# Substitutions in an antibody Fv modelled against a STAS domain protein

The target is a STAS domain-containing protein from Planctomycetota.

Target sequence: MPLNTWSDDILIAELSDEPMFSEDMDGLLQRLEESVKSEESIPNIIVDLKSVATVNSSNLGALLKLRTTLGQNDRRILICSVSDGVWTALLATGLDRVFAFSEDVTTALAMLQLEG

Starting Fv, with heavy (HC) and light (LC) chains each numbered sequentially: VH: QVQLQESGPGLVKPSETLSLTCTVSGGSSSLSDYSWGWIRQPPGKGLEWIGSIYRDGFALYNPSLKSRVTISVDTSKNQFSLKMNSMTAADTAVYYCAREPVGSRGGSYRPGHGFIDYWGQGTLVTVSS VL: QSALTQPPSVSGAPGQRVAISCTGSSANEVVIDLVHWYQQLPRTAPKLLIYGSKKRPSGVPDRFSGSQSGTSASLVITGLQPEDEADYFCQSLDVSLQATVFGTGTKVTVL

Computed backbone of the complex, before any changes:
Amino acid sequence: MPLNTWSDDILIAELSDEPMFSEDMDGLLQRLEESVKSEESIPNIIVDLKSVATVNSSNLGALLKLRTTLGQNDRRILICSVSDGVWTALLATGLDRVFAFSEDVTTALAMLQLEG
Amino acid sequence: QVQLQESGPGLVKPSETLSLTCTVSGGSSSLSDYSWGWIRQPPGKGLEWIGSIYRDGFALYNPSLKSRVTISVDTSKNQFSLKMNSMTAADTAVYYCAREPVGSRGGSYRPGHGFIDYWGQGTLVTVSS
Amino acid sequence: QSALTQPPSVSGAPGQRVAISCTGSSANEVVIDLVHWYQQLPRTAPKLLIYGSKKRPSGVPDRFSGSQSGTSASLVITGLQPEDEADYFCQSLDVSLQATVFGTGTKVTVL
């Protein structure tokens, strides 16, 4: 699972096309649910889509569940490095209006640090 | 201060096509930061989203209306339009145009877009008898 | 059936607190933690009241606030004033329809 802990507060999730997208998202969601149950600290999450060319409705549903889980724990999600194909899927579903976006991981890191 | 103004006929015969135009005025609005919506409200009833369009012509439609609705944008005139075919008495409503702030994939750091920050006055469209 | 249900009416005396619920249907997948609210005074267009669940645009009094719990969002008006008598609508995204949806609307009456 390509997860990078940048700090105690920030986790970078590097996703890839199926089948790894679903496997990695399931693992991430399960890890977060365990941390919530155990009252452990929850990081803000940057989702890096640099290696993702396409998404399906299940993938978008998993991202939405991740957003909901983080929001319930006063944490943020930022989605970055979005390709044309993925952006088209977000527009067609209206989810472009739901998620926060950044150009790349570097910009997302800077944004989260300024807002603390 | 941006203003939106609906224009078009107030009366449409059954089975005919409604055409409405929304003119955007006020200051130097950037069309790329917004999508543009149409919403309707039958008399004494709630609000129904019809559809929205981005500056580049990409449009989203309410699935229940999609087969008979077309939304278009004319950036040279700061206008966007609604065309709705096959009108019936059930389509009698006040029609509003709307501005919707949008983010971009490289620049919307905060969630919570898709709301309507400015509404037109609304125009009543009656489908006769 | 509406994807977002609101009570048809609520009422309160001046100075009191009223709350308007906005509840997602079990048959639909509404993004209930991202809800926008509109006030519609009689015979006027709706006006943005709350966006992003709890943010107020400039000019909206702080007696209006938004919150979310479970499958429901709420608009709260504290210190109710006669000018708050209006219809109130919530709005969100229905994921299953891939469409913007409005709540059924609530008439607030000031006694």

All structures and binding effects described here are computed, and confirming them would take experiments.

1. HC Y54D/S108M with LC T100W is predicted to weaken binding greatly relative to the starting design, which remains the parent. In CDR-H2, HC Y54 packs against target L91 and hydrogen-bonds to target D96, whereas aspartate only grazes the leucine and may be repelled by the nearby acid. HC M108 loses the serine's backbone hydrogen bond with target F101, and LC position 100 stays marginal to target R97. The damage cannot be assigned to any one substitution.

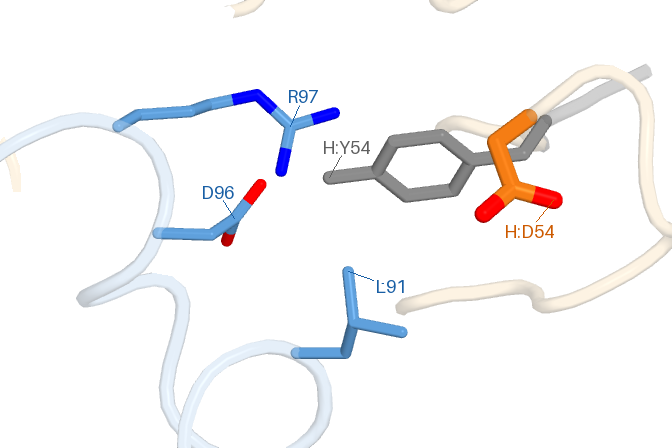
HC Y54D beside target L91, D96 and R97, with the old side chain gray, the new one orange and target residues blue. Dashes in these pictures mark polar contacts in a single prediction; only those that persist from model to model count as bonds in the text.

2. LC D33S is also predicted to weaken binding sharply and is discarded. The parent's CDR-L1 aspartate forms a salt bridge with R67 on a target helix. Serine is shorter and uncharged, and the variant has no reliable docked arrangement, suggesting that this charge pair helps to locate the light chain.

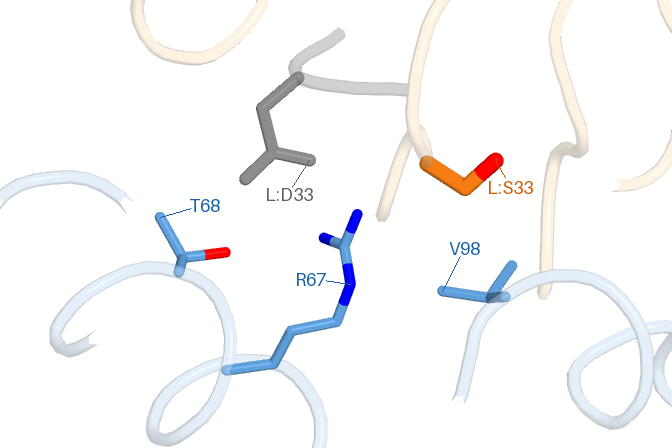
LC D33S laid onto the parent's pose, near target R67, T68 and V98.

3. With LC L93F, binding is predicted to strengthen, and this variant becomes the parent. The CDR-L3 leucine rests against target G94, while phenylalanine reaches target R97 and V98 as well. Glycine leaves room for a broad ring, which probably covers this surface more fully. LC V95 also gains contact with target L95, although HC L60 leaves target A92.

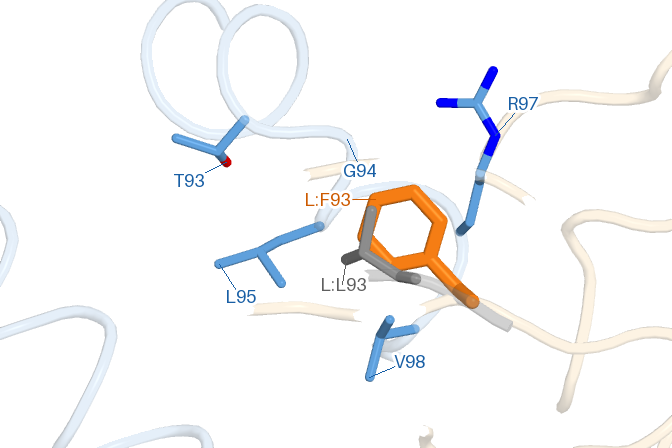
LC L93F among target T93, G94, L95, R97 and V98.

4. The combination of HC Y54W/S104W and LC D33W is predicted to weaken binding severely and is not retained. In the parent, HC Y54 lies against target L91, HC S104 brushes target W87 and F101, and LC D33 pairs with target R67. The variant cannot be placed with confidence. Losing the salt bridge could suffice, as the serine at LC position 33 suggests, but crowding by the tryptophans may contribute.

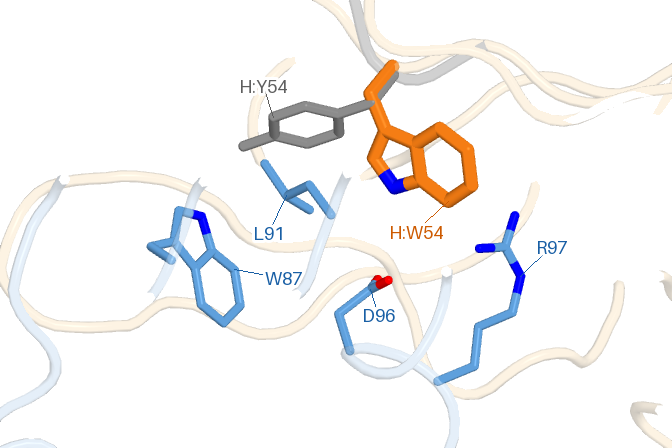
HC Y54W laid onto the parent's pose, near target W87, L91, D96 and R97.

5. A large loss of binding is predicted for LC V95T, so valine stays. This CDR-L3 residue sits against the helical target leucines L64 and L95. Threonine has nearly the same shape but exchanges a methyl group for a hydroxyl, and no dependable complex emerges. The likely cost is that of placing a polar group in a hydrophobic patch.

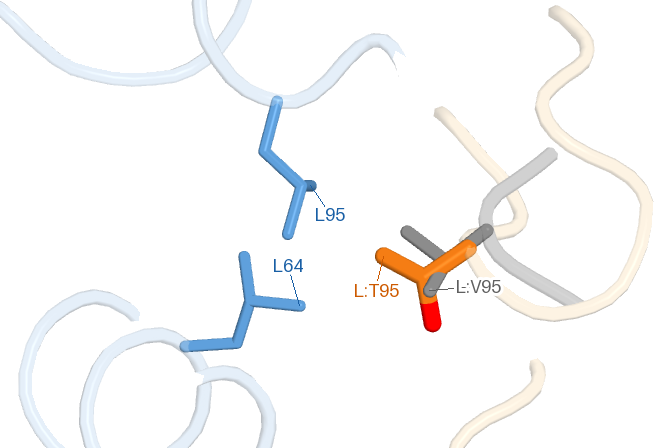
LC V95T beside target L64 and L95.

6. HC Y54H is predicted to strengthen binding and is carried forward. Histidine preserves the tyrosine's packing against target L91, and neighbouring HC D56 gains a hydrogen bond to target W87. Meanwhile, HC S35 loses its hydrogen bond to target R97 and HC Y109 disengages from target R76. The smaller ring may let CDR-H2 settle more favorably, although these mixed changes do not establish the cause.

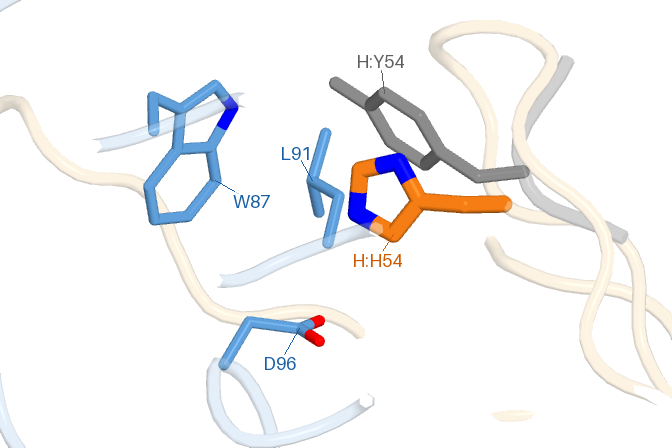
HC Y54H with target W87, L91 and D96.

7. LC F93P is predicted to weaken binding substantially, and the parent is kept. Of the phenylalanine's contacts with target G94, R97 and V98, proline retains only the last. HC L60 also loses its packing on target T93, and a new hydrogen bond from HC H54 to target D96 does not compensate. Together with the earlier leucine, this suggests that the position rewards broad coverage, though proline may also distort CDR-L3.

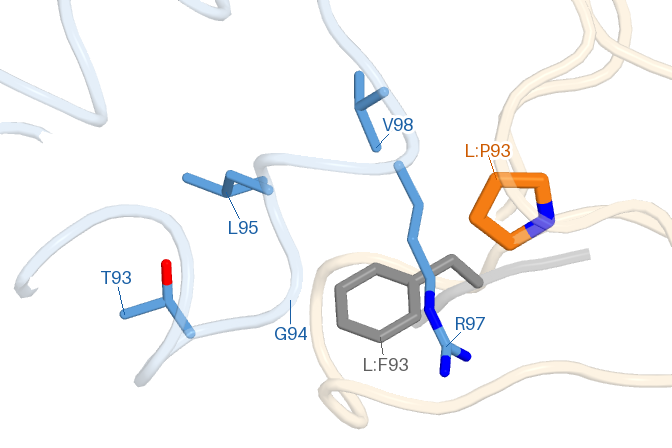
LC F93P among target T93, G94, L95, R97 and V98.

8. HC F58I/R105G/H113K is predicted to strengthen binding, and all three substitutions enter the parent. In CDR-H2, HC I58 keeps the phenylalanine's contact with target L91 but not with T88. In CDR-H3, HC R105 gives up a salt bridge with target D84, hydrogen bonds to the backbone of V82 and S83, and packing on V82, D84 and W87. The glycine instead forms backbone-to-backbone hydrogen bonds with target S102 and E103, at the end of a strand. HC position 113 remains peripheral. Glycine's flexibility may permit the new pairing, but no substitution can be credited individually.

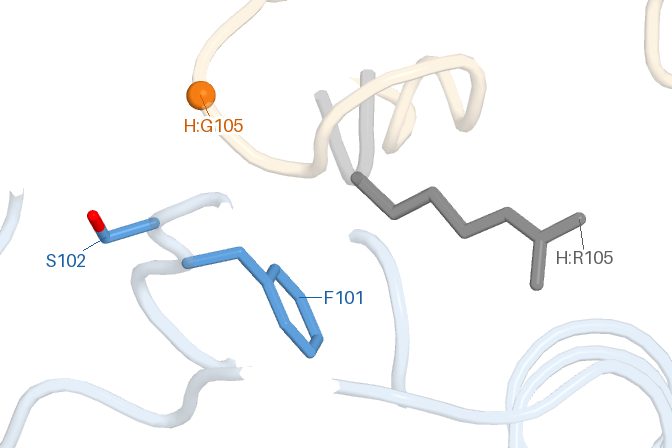
HC R105G near target F101 and S102, with the previous binder laid onto the new pose.

9. HC R110L leaves predicted binding essentially unchanged and is not adopted. Arginine and leucine both make only glancing contact with target W87. Exchanging a charged side chain for a hydrophobic one probably matters little because this CDR-H3 position is so lightly engaged.

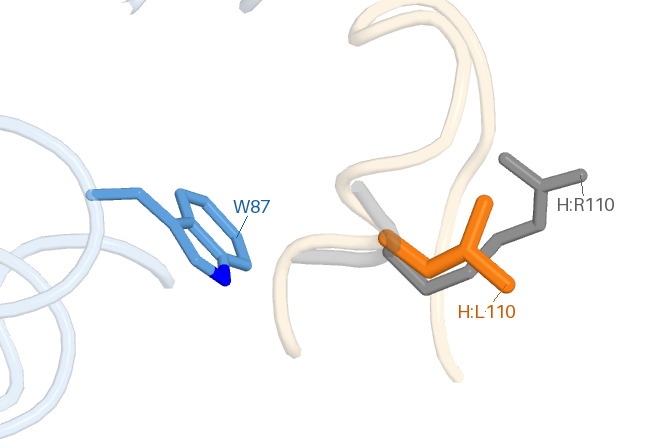
HC R110L beside target W87.

10. No appreciable change in binding is predicted for HC G105R/G107S/S108T, and the parent stands. The restored HC R105 has no persistent target contact, so the glycine's backbone bonds to target S102 and E103 disappear. HC position 107 still skims E103, while HC T108 hydrogen-bonds to that residue through backbone and side chain, where serine had no stable contact. These changes may offset one another, and they show that HC G105 is dispensable in this combination.

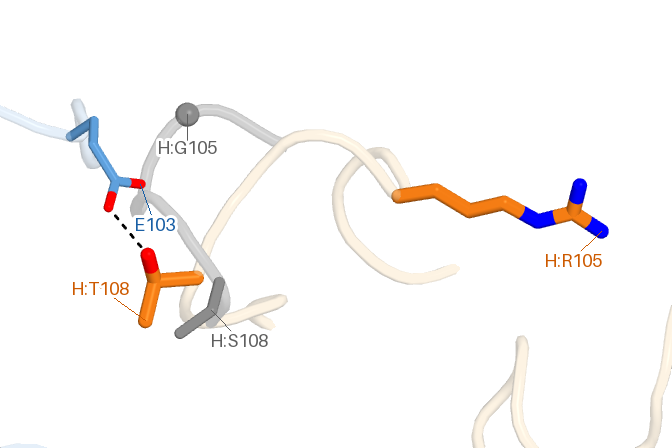
HC G105R/S108T near target E103, with the parent laid onto the variant's pose.

11. LC Q98R is predicted to weaken binding and is set aside. Both side chains lie against target T93, but the binder shifts with arginine. HC D56 loses its contacts with target W87 and L91, and HC G105 loses its bond to target S102. In exchange, HC E100 forms a salt bridge with target R97, HC I58 meets target A92 and HC Y109 meets target L78. The longer, charged CDR-L3 residue appears to impose a less favorable overall fit.

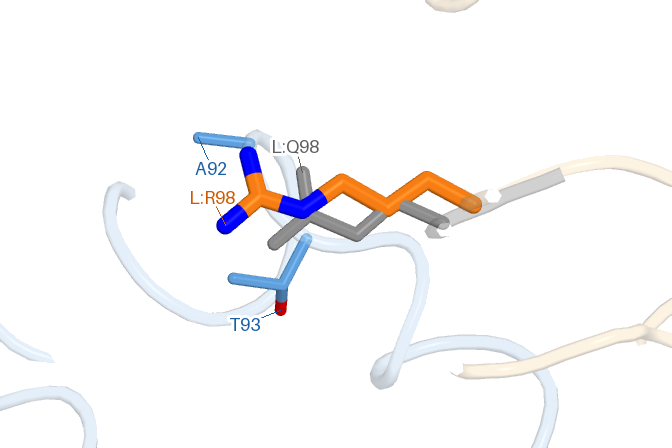
LC Q98R beside target A92 and T93.

12. Predicted binding is about the same with HC G106N, which is not kept. The glycine lies at the fringe of target F101, S102 and E103, and asparagine brushes only E103. Adjacent HC G105 loses its backbone bond to target S102, so that bond seems to contribute little by itself.

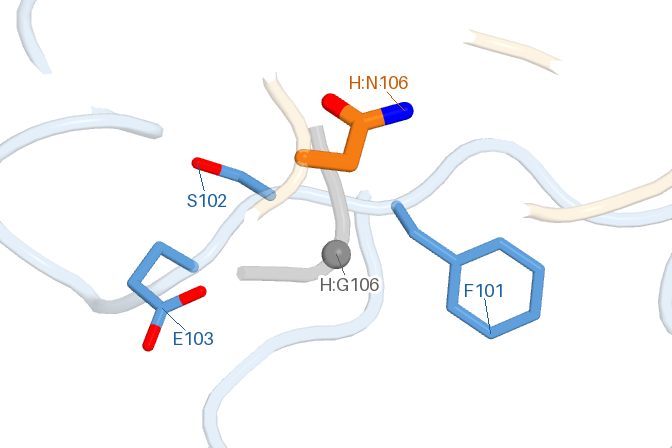
HC G106N near target F101, S102 and E103.

13. HC L60V is predicted to weaken binding, so leucine is retained. The shorter CDR-H2 side chain packs against target A92 instead of T93. HC D56 again loses target W87 and L91, and HC G105 loses target S102, while HC G107 gains a backbone hydrogen bond to target E103. Leucine's reach may help to hold CDR-H2 in register along the helical surface.

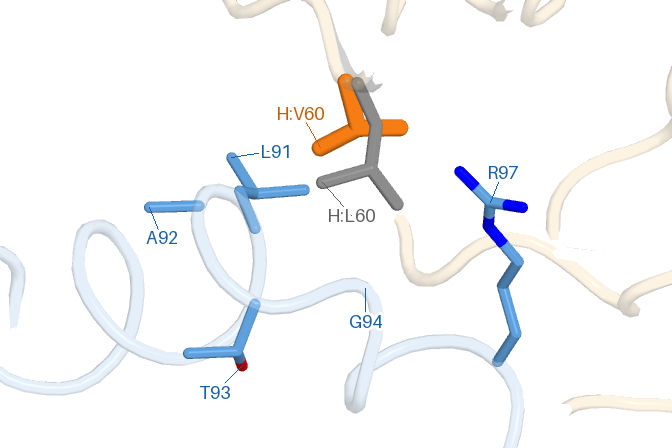
HC L60V with target L91, A92, T93, G94 and R97.

14. Replacing the CDR-L1 aspartate through LC D33N is predicted to weaken binding, and the parent is unchanged. The salt bridge with target R67 becomes a neutral hydrogen bond, and LC V31 loses contact with target V98. The penalty is milder than that of serine in an earlier parent. Asparagine plausibly preserves the necessary reach, while the negative charge adds something that shape alone cannot supply.

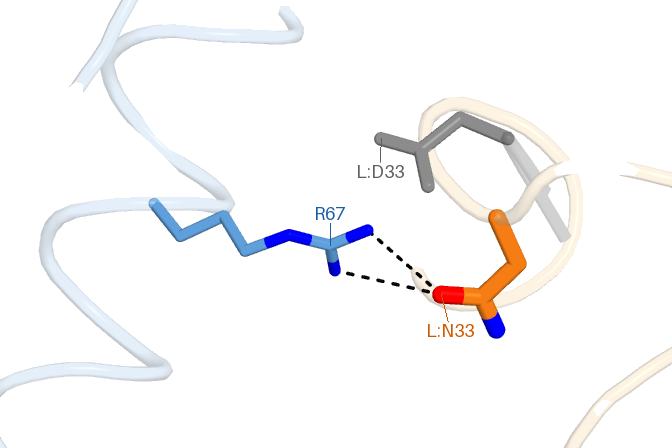
LC D33N beside target R67.

15. HC F115Y makes no clear difference to predicted binding and is not taken forward. Neither aromatic residue at this CDR-H3 position maintains contact with the target, so the added hydroxyl has no evident partner there.

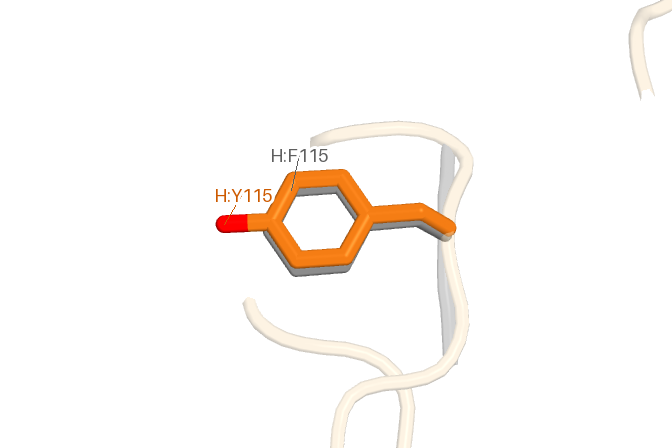
HC F115Y, with no target residue close enough to be drawn.

16. HC G105N/G112Y/G114Q is predicted to weaken binding drastically and is rejected. In the parent, HC G105 pairs with the backbone of target S102 and E103, the backbone of HC G112 hydrogen-bonds to target D96, and HC G114 grazes target R97. The variant yields no trustworthy pose. Since HC position 105 accepted arginine in another combination, crowding or lost flexibility at positions 112 and 114 is a reasonable but untested explanation.

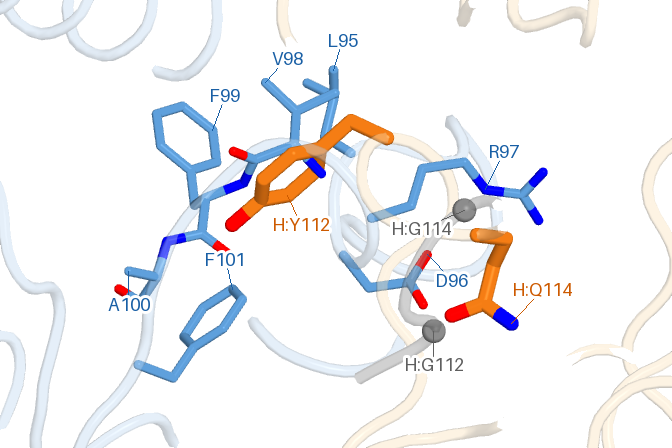
HC G112Y/G114Q laid onto the parent's pose, near target residues L95 to F101.

17. For HC E100D/G105S/G106Q, the substitutions are predicted to weaken binding, and the parent is retained. HC position 100 remains marginal to target R97. HC S105 lacks the glycine's backbone bonds to target S102 and E103, while HC Q106 gains a hydrogen bond to the E103 backbone. That exchange may be unfavorable, but a similar one was tolerated in variant 10, so the contacts do not fully explain the decline.

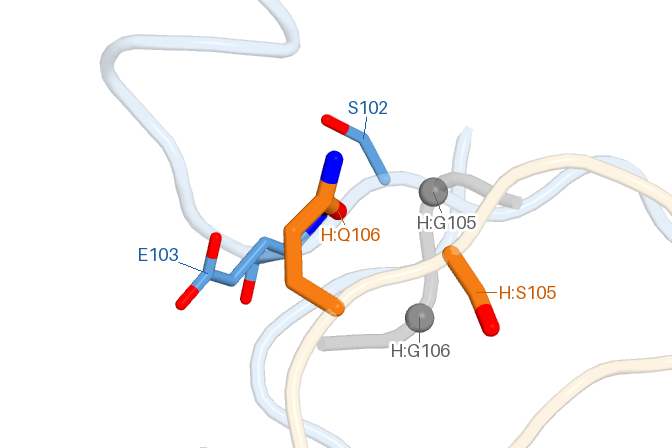
HC G105S/G106Q near target S102 and E103, with the parent laid onto the variant's pose.

The best design is variant 8, which carries HC Y54H/F58I/R105G/H113K and LC L93F. It is predicted to bind far more strongly than the starting Fv, and its interface is modelled with confidence.

Final sequence: VH: QVQLQESGPGLVKPSETLSLTCTVSGGSSSLSDYSWGWIRQPPGKGLEWIGSIHRDGIALYNPSLKSRVTISVDTSKNQFSLKMNSMTAADTAVYYCAREPVGSGGGSYRPGKGFIDYWGQGTLVTVSS VL: QSALTQPPSVSGAPGQRVAISCTGSSANEVVIDLVHWYQQLPRTAPKLLIYGSKKRPSGVPDRFSGSQSGTSASLVITGLQPEDEADYFCQSFDVSLQATVFGTGTKVTVL

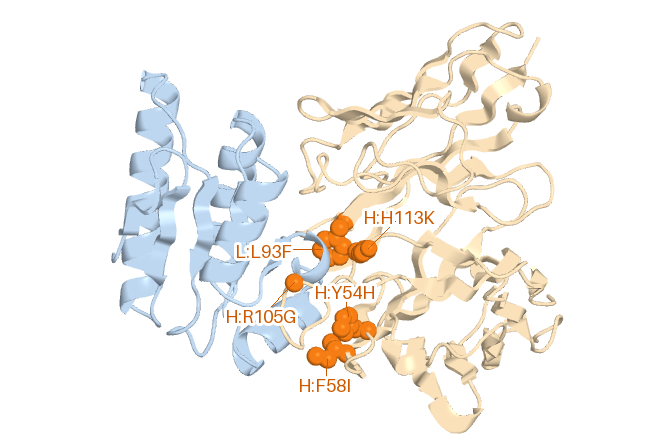
The whole final complex, with the target pale blue, the binder pale orange and side chains that differ from the start as orange spheres.

The predictions favor a binder that covers the target's largely helical, hydrophobic surface and pairs a charge with R67. On the light chain, this means aspartate at position 33 for that salt bridge, nonpolar valine at 95 against target L64 and L95, and a broad aromatic ring at 93 over target G94, R97 and V98. LC V31 and L34 add packing on target V98, LC T100 hydrogen-bonds to target R97, and LC Q98 suits target T93 better than arginine does.

On the heavy chain, the models favor a compact ring at position 54 against target L91, supported by HC I58, and a leucine at 60 that reaches target T93. HC D56 contacts target W87 and L91, and both single substitutions that dislodge it are predicted to weaken binding. In CDR-H3, HC Y109 engages target S83, D84 and W87, and HC P111 packs on target W87, D96 and F101, although neither was varied. The backbones of HC G112 and G105 bond to target D96 and S102/E103, respectively. HC positions 106, 110 and 115 tolerate the single substitutions tried without benefit.

The predictions argue against neutralizing LC D33, making LC V95 polar, placing proline at LC 93 or arginine at LC 98, and shortening HC L60. Less certainly, because the evidence comes from combined substitutions, they also disfavor aspartate or tryptophan at HC 54 and bulky replacements for HC G112 and G114.